Client: The target is a Chitinophaga helix-turn-helix protein: MTKLFEQAIHDIPQDVRERVSLNFDIIDQISAILQRKGMTQRDLANLMGKRESEISKWMRGTHNFTLSTISAIQKALGEKIIDTPLNFSKAKK

My starting minibinder is: SYQRLLQMIIVLAAFDPDLDRAERVLKTNKEFAKREFEGKEKKEILKFFDEALKVVEERKKAAQ

A model of the two together, with the target as the first chain:
């Protein structure tokens, strides 16, 4: 491992770090739901009327999800993927 | 640029606390990069992926 590689992480803007962290958490949540339901990515694609390659692209961890896409996935799966902290205690989770 | 953004994502994945996810993300995106880049840029980005995967391998050994 090179010192330049470790130094690169210091220079990554905070907004990029937060976006990537959210993307990783989102794909893990989707994967967990699919596993619990016994579904494949192909099953999700069929349910949403999309090609499996589009789901695979989402699951790269580099995809910048829109709220519309997240909402559609939540509707298709019947479960939340994201929530906001402001209403967490009030929303009776 | 896309290459610069991708390099930042590679670094972040290499230091993901979840070592299995780090490896999955890096390997998956390396395969996509083989199709997305050409020439010297391809060589550079693939080498960057390989360095990141070495970081993950070292972290896995340290964690055993």

Where do they meet?

Consultant: The binder covers a helical, largely nonpolar target surface including F5, I9, I12, V16, V20 and F24, bordered by D28 and R60. All structures and outcomes here are computed estimates, not measurements.

Client: Binder F32 rests on target R60, and binder F48 on target F5. Would F32->R with F48->E strengthen predicted binding?

Consultant: No, it is predicted to weaken, with no reliable pose. Arginine beside arginine, or a charge against an aromatic ring, could be responsible.

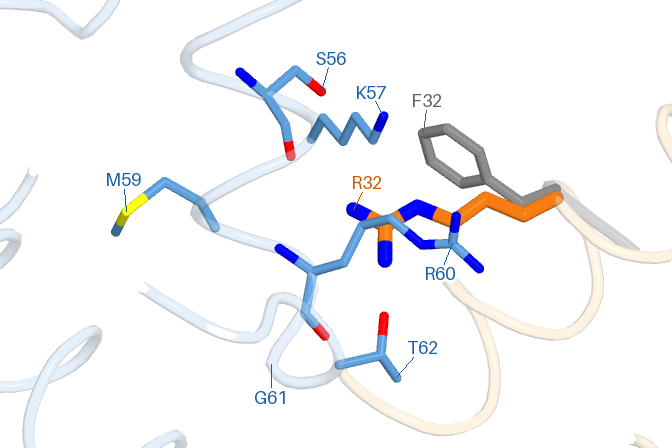
F32->R overlaid on the earlier pose near target R60, with the old side chain gray, the new orange and target residues blue. Throughout, dashed lines are the polar contacts of just the one model drawn; the text follows the consensus of the predictions, so the two can differ.

Client: Do L5->F, V11->A, D16->R and F32->W improve modelled binding? Binder L5 grazes target V16 and R19, V11 contacts target F5, A8, I9 and I12, and D16 grazes target F24.

Consultant: No, predicted binding stays roughly level. The new arginine pairs with target D28, the phenylalanine packs on target V16 and R19, and the tryptophan keeps target R60. But alanine covers less, and binder R21 and R24 lose salt bridges, so gains and losses may cancel.

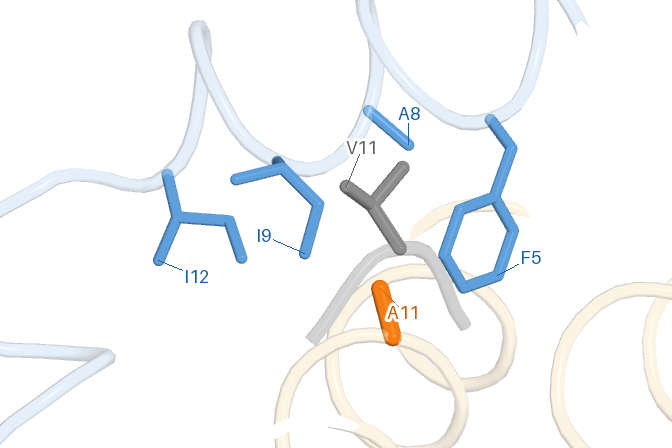
V11->A beside target F5, A8, I9 and I12.

Client: Binder F15 touches target F5 and I9, while binder E36 pairs with target R60. Is F15->P with E36->A deleterious?

Consultant: Yes, severely in the prediction, and no dependable pose emerges. Proline may distort the first helix, and alanine cannot form the salt bridge.

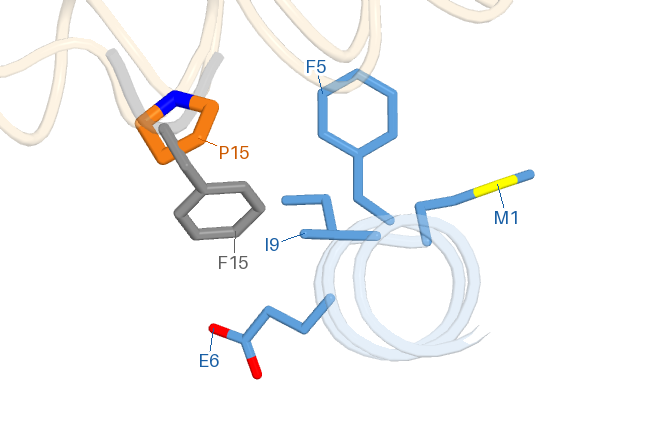
F15->P near target F5 and I9.

Client: Would F15->P with F48->W, changing both phenylalanines against target F5, be predicted to bind less well than the incumbent, our best so far?

Consultant: Yes, far less well by prediction, again without a trustworthy pose. The shared proline is suspect, though never tried alone.

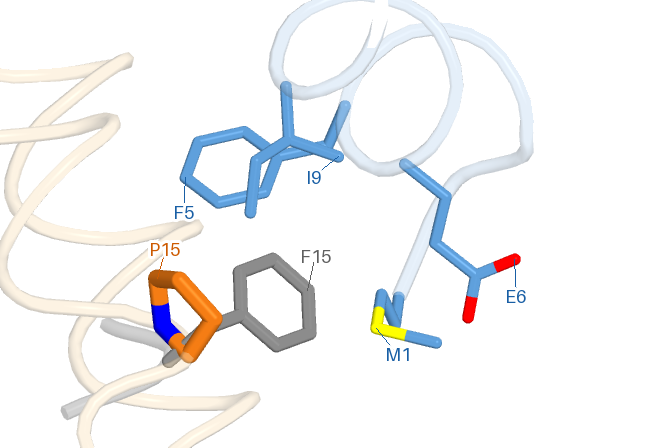
F15->P overlaid on the earlier pose, near target F5 and I9.

Client: Do L5->V and F15->T destabilize the modelled association? The leucine skims target V16 and R19; the phenylalanine meets target F5 and I9.

Consultant: Yes, greatly, as modelled. The pose is too uncertain for contacts to explain why, though both replacements are beta-branched, which helices often disfavor.

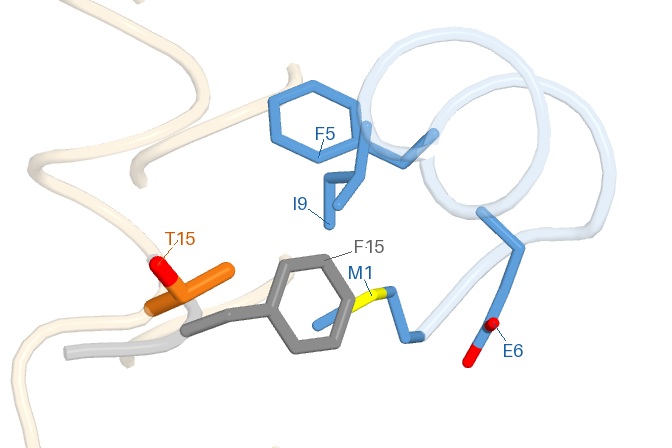
F15->T near target F5 and I9.

Client: What would V11->M, A13->M, N29->A and A52->Y do? Binder V11 and A52 touch target F5, A13 touches target F24, and N29 hydrogen-bonds to target R60.

Consultant: They are expected to weaken binding sharply, and no convincing pose emerges. Larger side chains may crowd the interface, while alanine forfeits the hydrogen bonds.

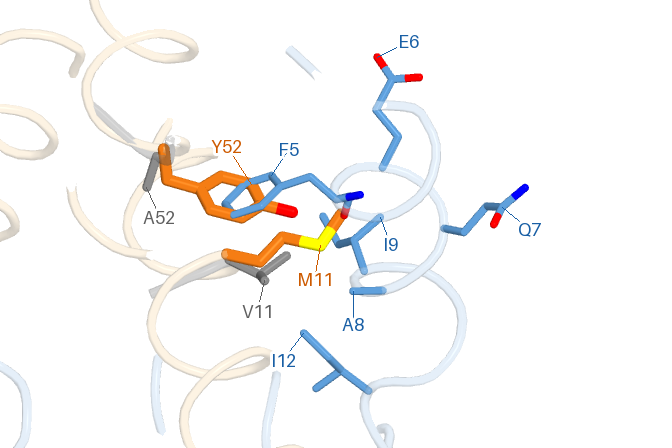
V11->M and A52->Y overlaid on the earlier pose, near target F5, A8, I9 and I12.

Client: Binder A13 meets target F24, and binder T28 brushes target R60. Would A13->I with T28->S be expected to strengthen binding?

Consultant: No, computed binding is about the same. Isoleucine keeps the F24 contact and serine hydrogen-bonds to R60, perhaps offset by salt bridges lost from binder R21 and R24.

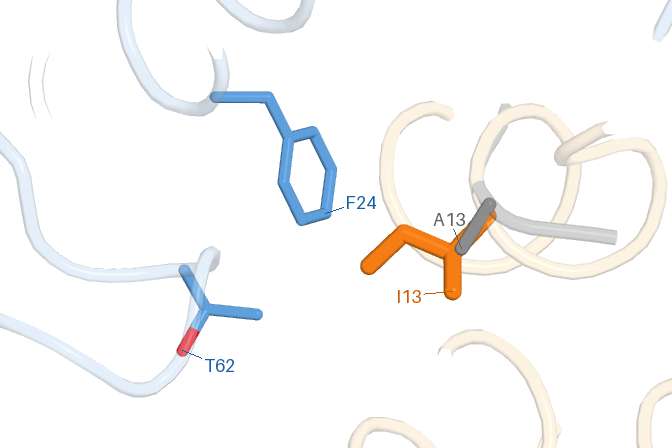
A13->I near target F24 and T62.

Client: Do M8->R, D16->R, T28->I and F32->H help? Binder M8 lies on target I12 and V16, D16 skims target F24, and T28 and F32 adjoin target R60.

Consultant: Yes, predicted binding improves greatly, making this the incumbent. Binder R8 adds target P13 to its packing, and binder R16 packs on target F24 and pairs with target D28. Contacts with R60 are similar. Replacing an acid near D28 plausibly helps, but D16->R also appeared in a neutral variant, so it cannot take sole credit.

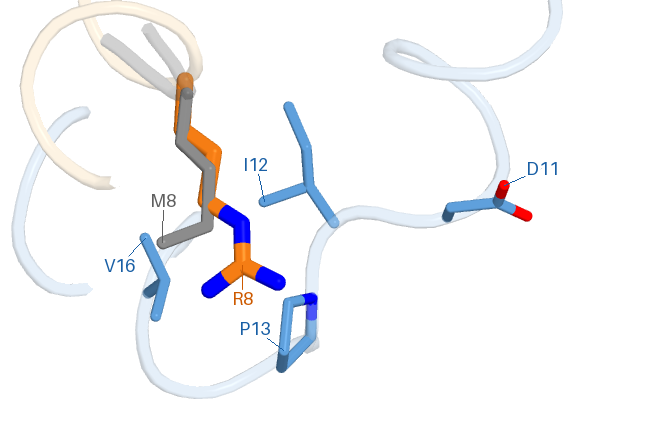
M8->R beside target I12, P13 and V16.

Client: Is A13->G with F15->E deleterious? These binder positions currently touch target F24 and I9, respectively.

Consultant: Yes, the prediction worsens. Glutamate pairs with target R17, but glycine hardly reaches F24. Lost packing or a looser helix may outweigh the new bridge.

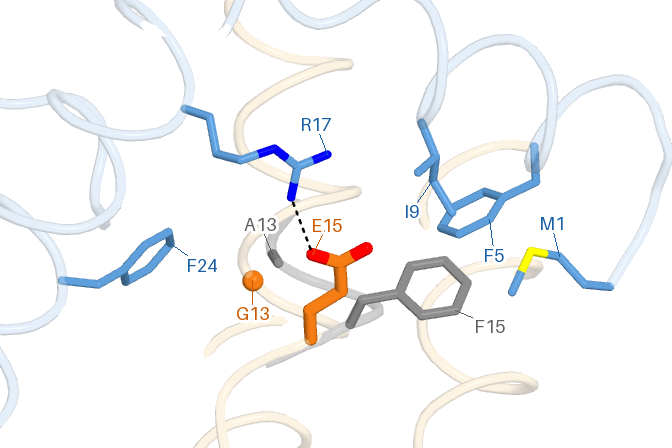
F15->E and A13->G near target I9, R17 and F24.

Client: Would L5->E with V25->T be expected to bind less well? Binder L5 only grazes target V16 and R19, and V25 only grazes target F24 and R60.

Consultant: No, it is predicted to bind better and becomes the incumbent. Glutamate forms a salt bridge with R19, while threonine remains peripheral. The charge pair is the likelier cause, though it is not isolated.

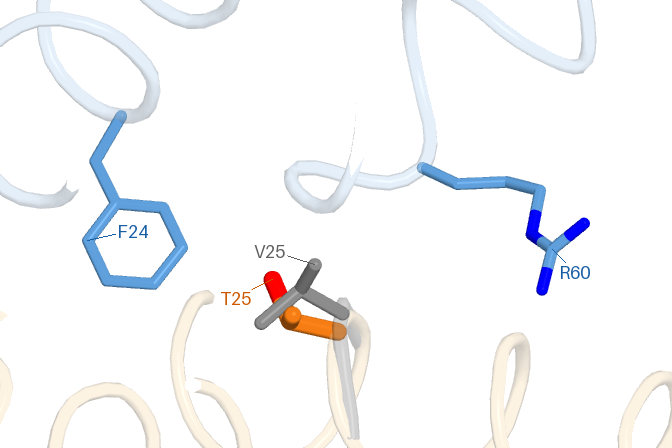
V25->T near target F24 and R60.

Client: Do R8->M and R16->D destabilize the predicted association? Binder R8 covers target I12 and P13; R16 engages target F24 and D28.

Consultant: Yes, the modelled association is much less stable. Methionine loses P13, aspartate loses the bridge, and binder D18 now sits near the like-charged D28. The arginines evidently matter, at least as a pair.

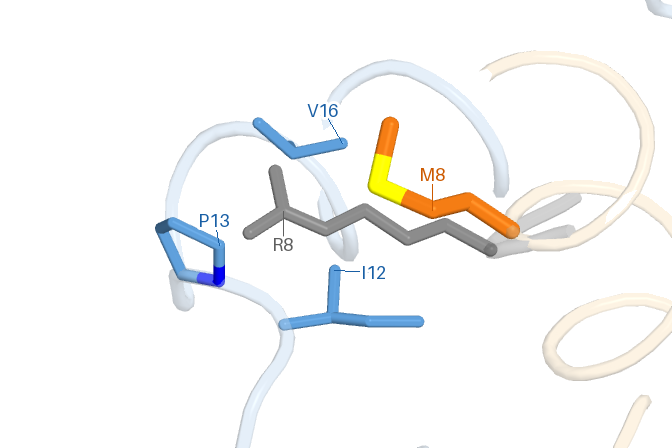
R8->M beside target I12, P13 and V16.

Client: What would L12->E with N29->L do? Binder L12 nestles among target I12, R17 and V20; N29 hydrogen-bonds to target R60.

Consultant: Probably weaken predicted binding greatly, and the pose is different. Glutamate pairs with R17, and the new leucine lands on target L4, F5 and A8. Charging a nonpolar contact while removing a polar anchor may undo the original arrangement.

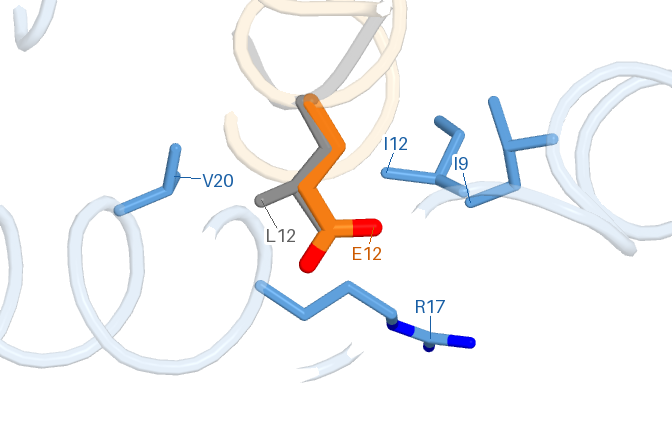
L12->E near target I12, R17 and V20, with the old binder overlaid on the new pose.

Client: Binder I9 touches target V20, F24 and T62, and binder F15 touches target I9. Would I9->W with F15->L strengthen computed binding?

Consultant: Yes, predicted binding rises, and both substitutions join the incumbent. Leucine preserves its contact. Tryptophan keeps the old neighbors, adds target G61 and hydrogen-bonds to its backbone, suggesting this site suits a large ring bearing a donor.

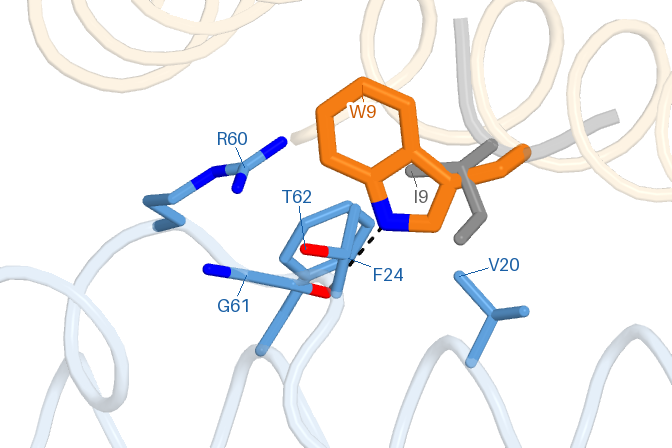
I9->W among target V20, F24, G61 and T62.

Client: Does W9->V with E51->R improve things? Binder W9 holds that G61 bond; E51 hydrogen-bonds to target T2 and touches target F5.

Consultant: No, computed binding worsens and the pose shifts. Valine keeps the tryptophan's neighbors but loses the hydrogen bond, and arginine meets target M1 instead. Either change could contribute.

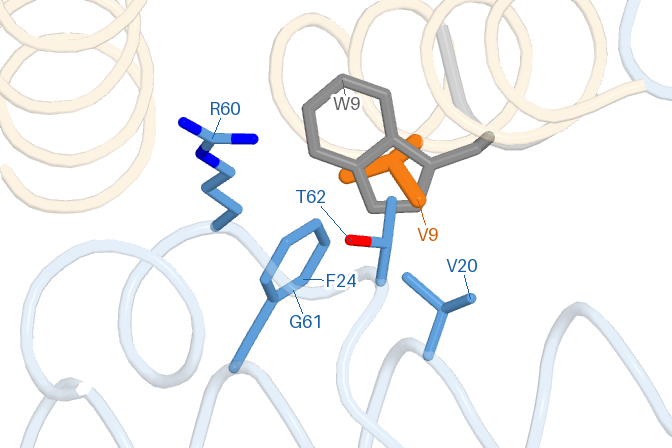
W9->V among target V20, F24, G61 and T62.

Client: Are R8->W, R16->Y, E51->Q and E58->W deleterious? Binder R8 covers target I12, P13 and V16, R16 engages target F24 and D28, E51 meets target T2 and F5, and E58 skims target M1.

Consultant: Yes, strongly in the prediction. The pose slides: binder W8 occupies target V20, F24 and G61, apparently displacing binder W9. Tyrosine cannot keep the D28 salt bridge, and the other replacements make little contact.

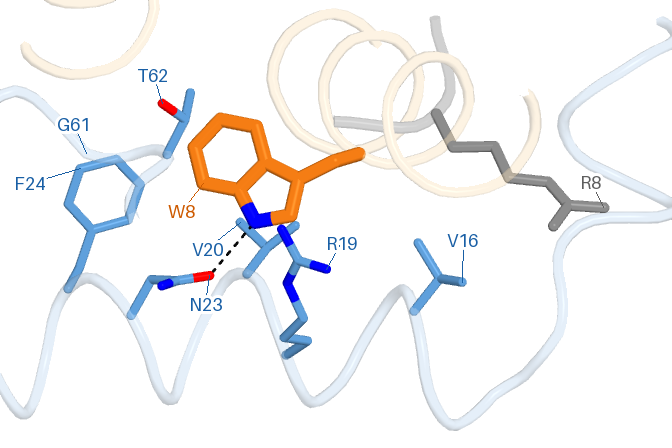
R8->W near target V20, N23, F24 and G61.

Client: Would the variant with L12->I, R16->E, R21->H and F48->L be predicted to bind less well? Binder L12 contacts target I12, V16, R17 and V20, both arginines pair with target D28, and F48 touches target F5.

Consultant: Yes, modelled binding is far weaker, and the pose is different. Isoleucine still packs, but glutamate moves to target I12, and histidine and leucine lose steady contact. Removing the positive charges facing D28 is a plausible cause.

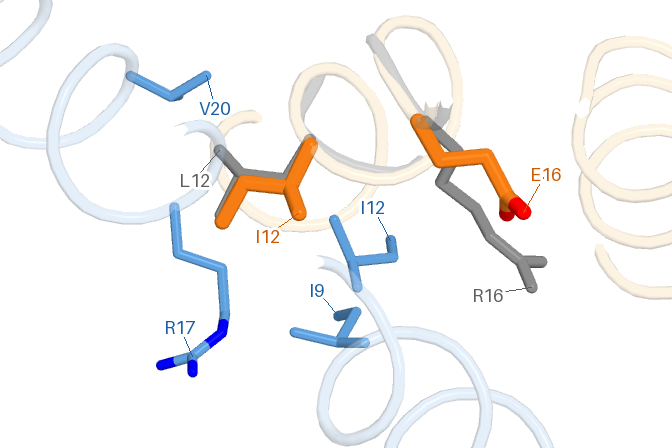
L12->I and R16->E near target I9, I12, R17 and V20, with the old binder overlaid on the new pose.

Client: Does W9->V with E44->D destabilize the modelled association? Binder W9 bonds to target G61; E44 has no lasting target contact.

Consultant: Yes, predicted stability falls. The G61 bond disappears again, and aspartate stays off the interface. Since valine loses alongside different partner substitutions, the tryptophan probably matters.

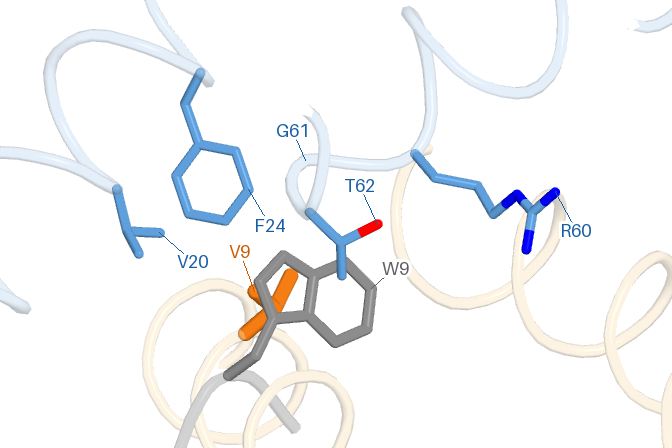
W9->V beside target V20, F24, G61 and T62.

Client: What would L15->G with F37->L do? Binder L15 touches target I9, and F37 makes no stable target contact.

Consultant: Probably nothing much: predicted binding is similar, and the incumbent stays. Neither replacement holds the target. Position 15's packing thus looks dispensable here, so lost packing alone may not explain the earlier setbacks there.

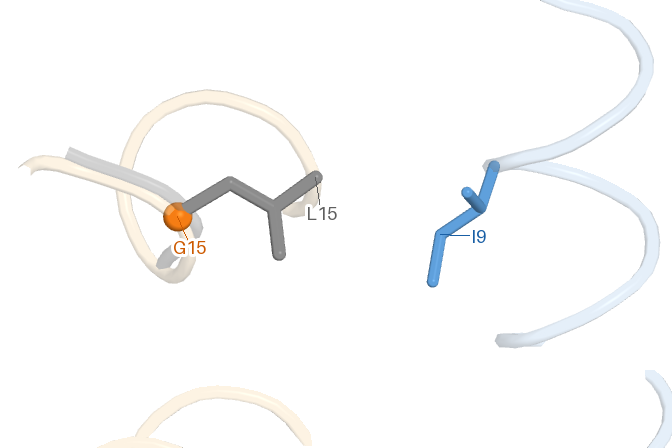
L15->G near target I9.

Client: Which design comes out best?

Consultant: The one carrying L5->E, M8->R, I9->W, F15->L, D16->R, V25->T, T28->I and F32->H. Its interface is confidently modelled, with predicted binding far better than the start: SYQRELQRWIVLAALRPDLDRAERTLKINKEHAKREFEGKEKKEILKFFDEALKVVEERKKAAQ

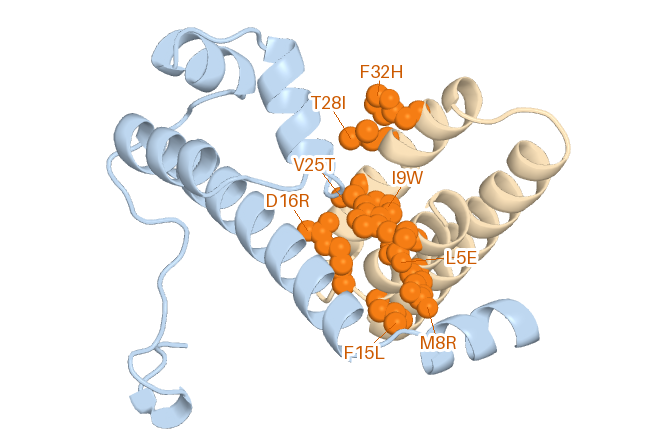
The final complex, target pale blue and binder pale orange, with changed side chains as orange spheres.

Client: So what does this target want?

Consultant: The predictions favor a nonpolar center with matched charges around it. Binder W9 supplies a ring against target V20 and F24 and a donor for target G61, while binder L12 covers target I12, V16 and V20. Binder R8 lies along target I12, P13 and V16. Binder R16 and R21 pair with target D28, and binder E5 with target R19. Keep binder N29 bonding to target R60, and binder V11, F48 and A52 against target F5.

The predictions disfavor shrinking binder W9, an acid at binder position 12 or 16, a competing tryptophan at 8, and proline at 15. Most of that evidence comes from combined substitutions, so individual contributions remain inferences.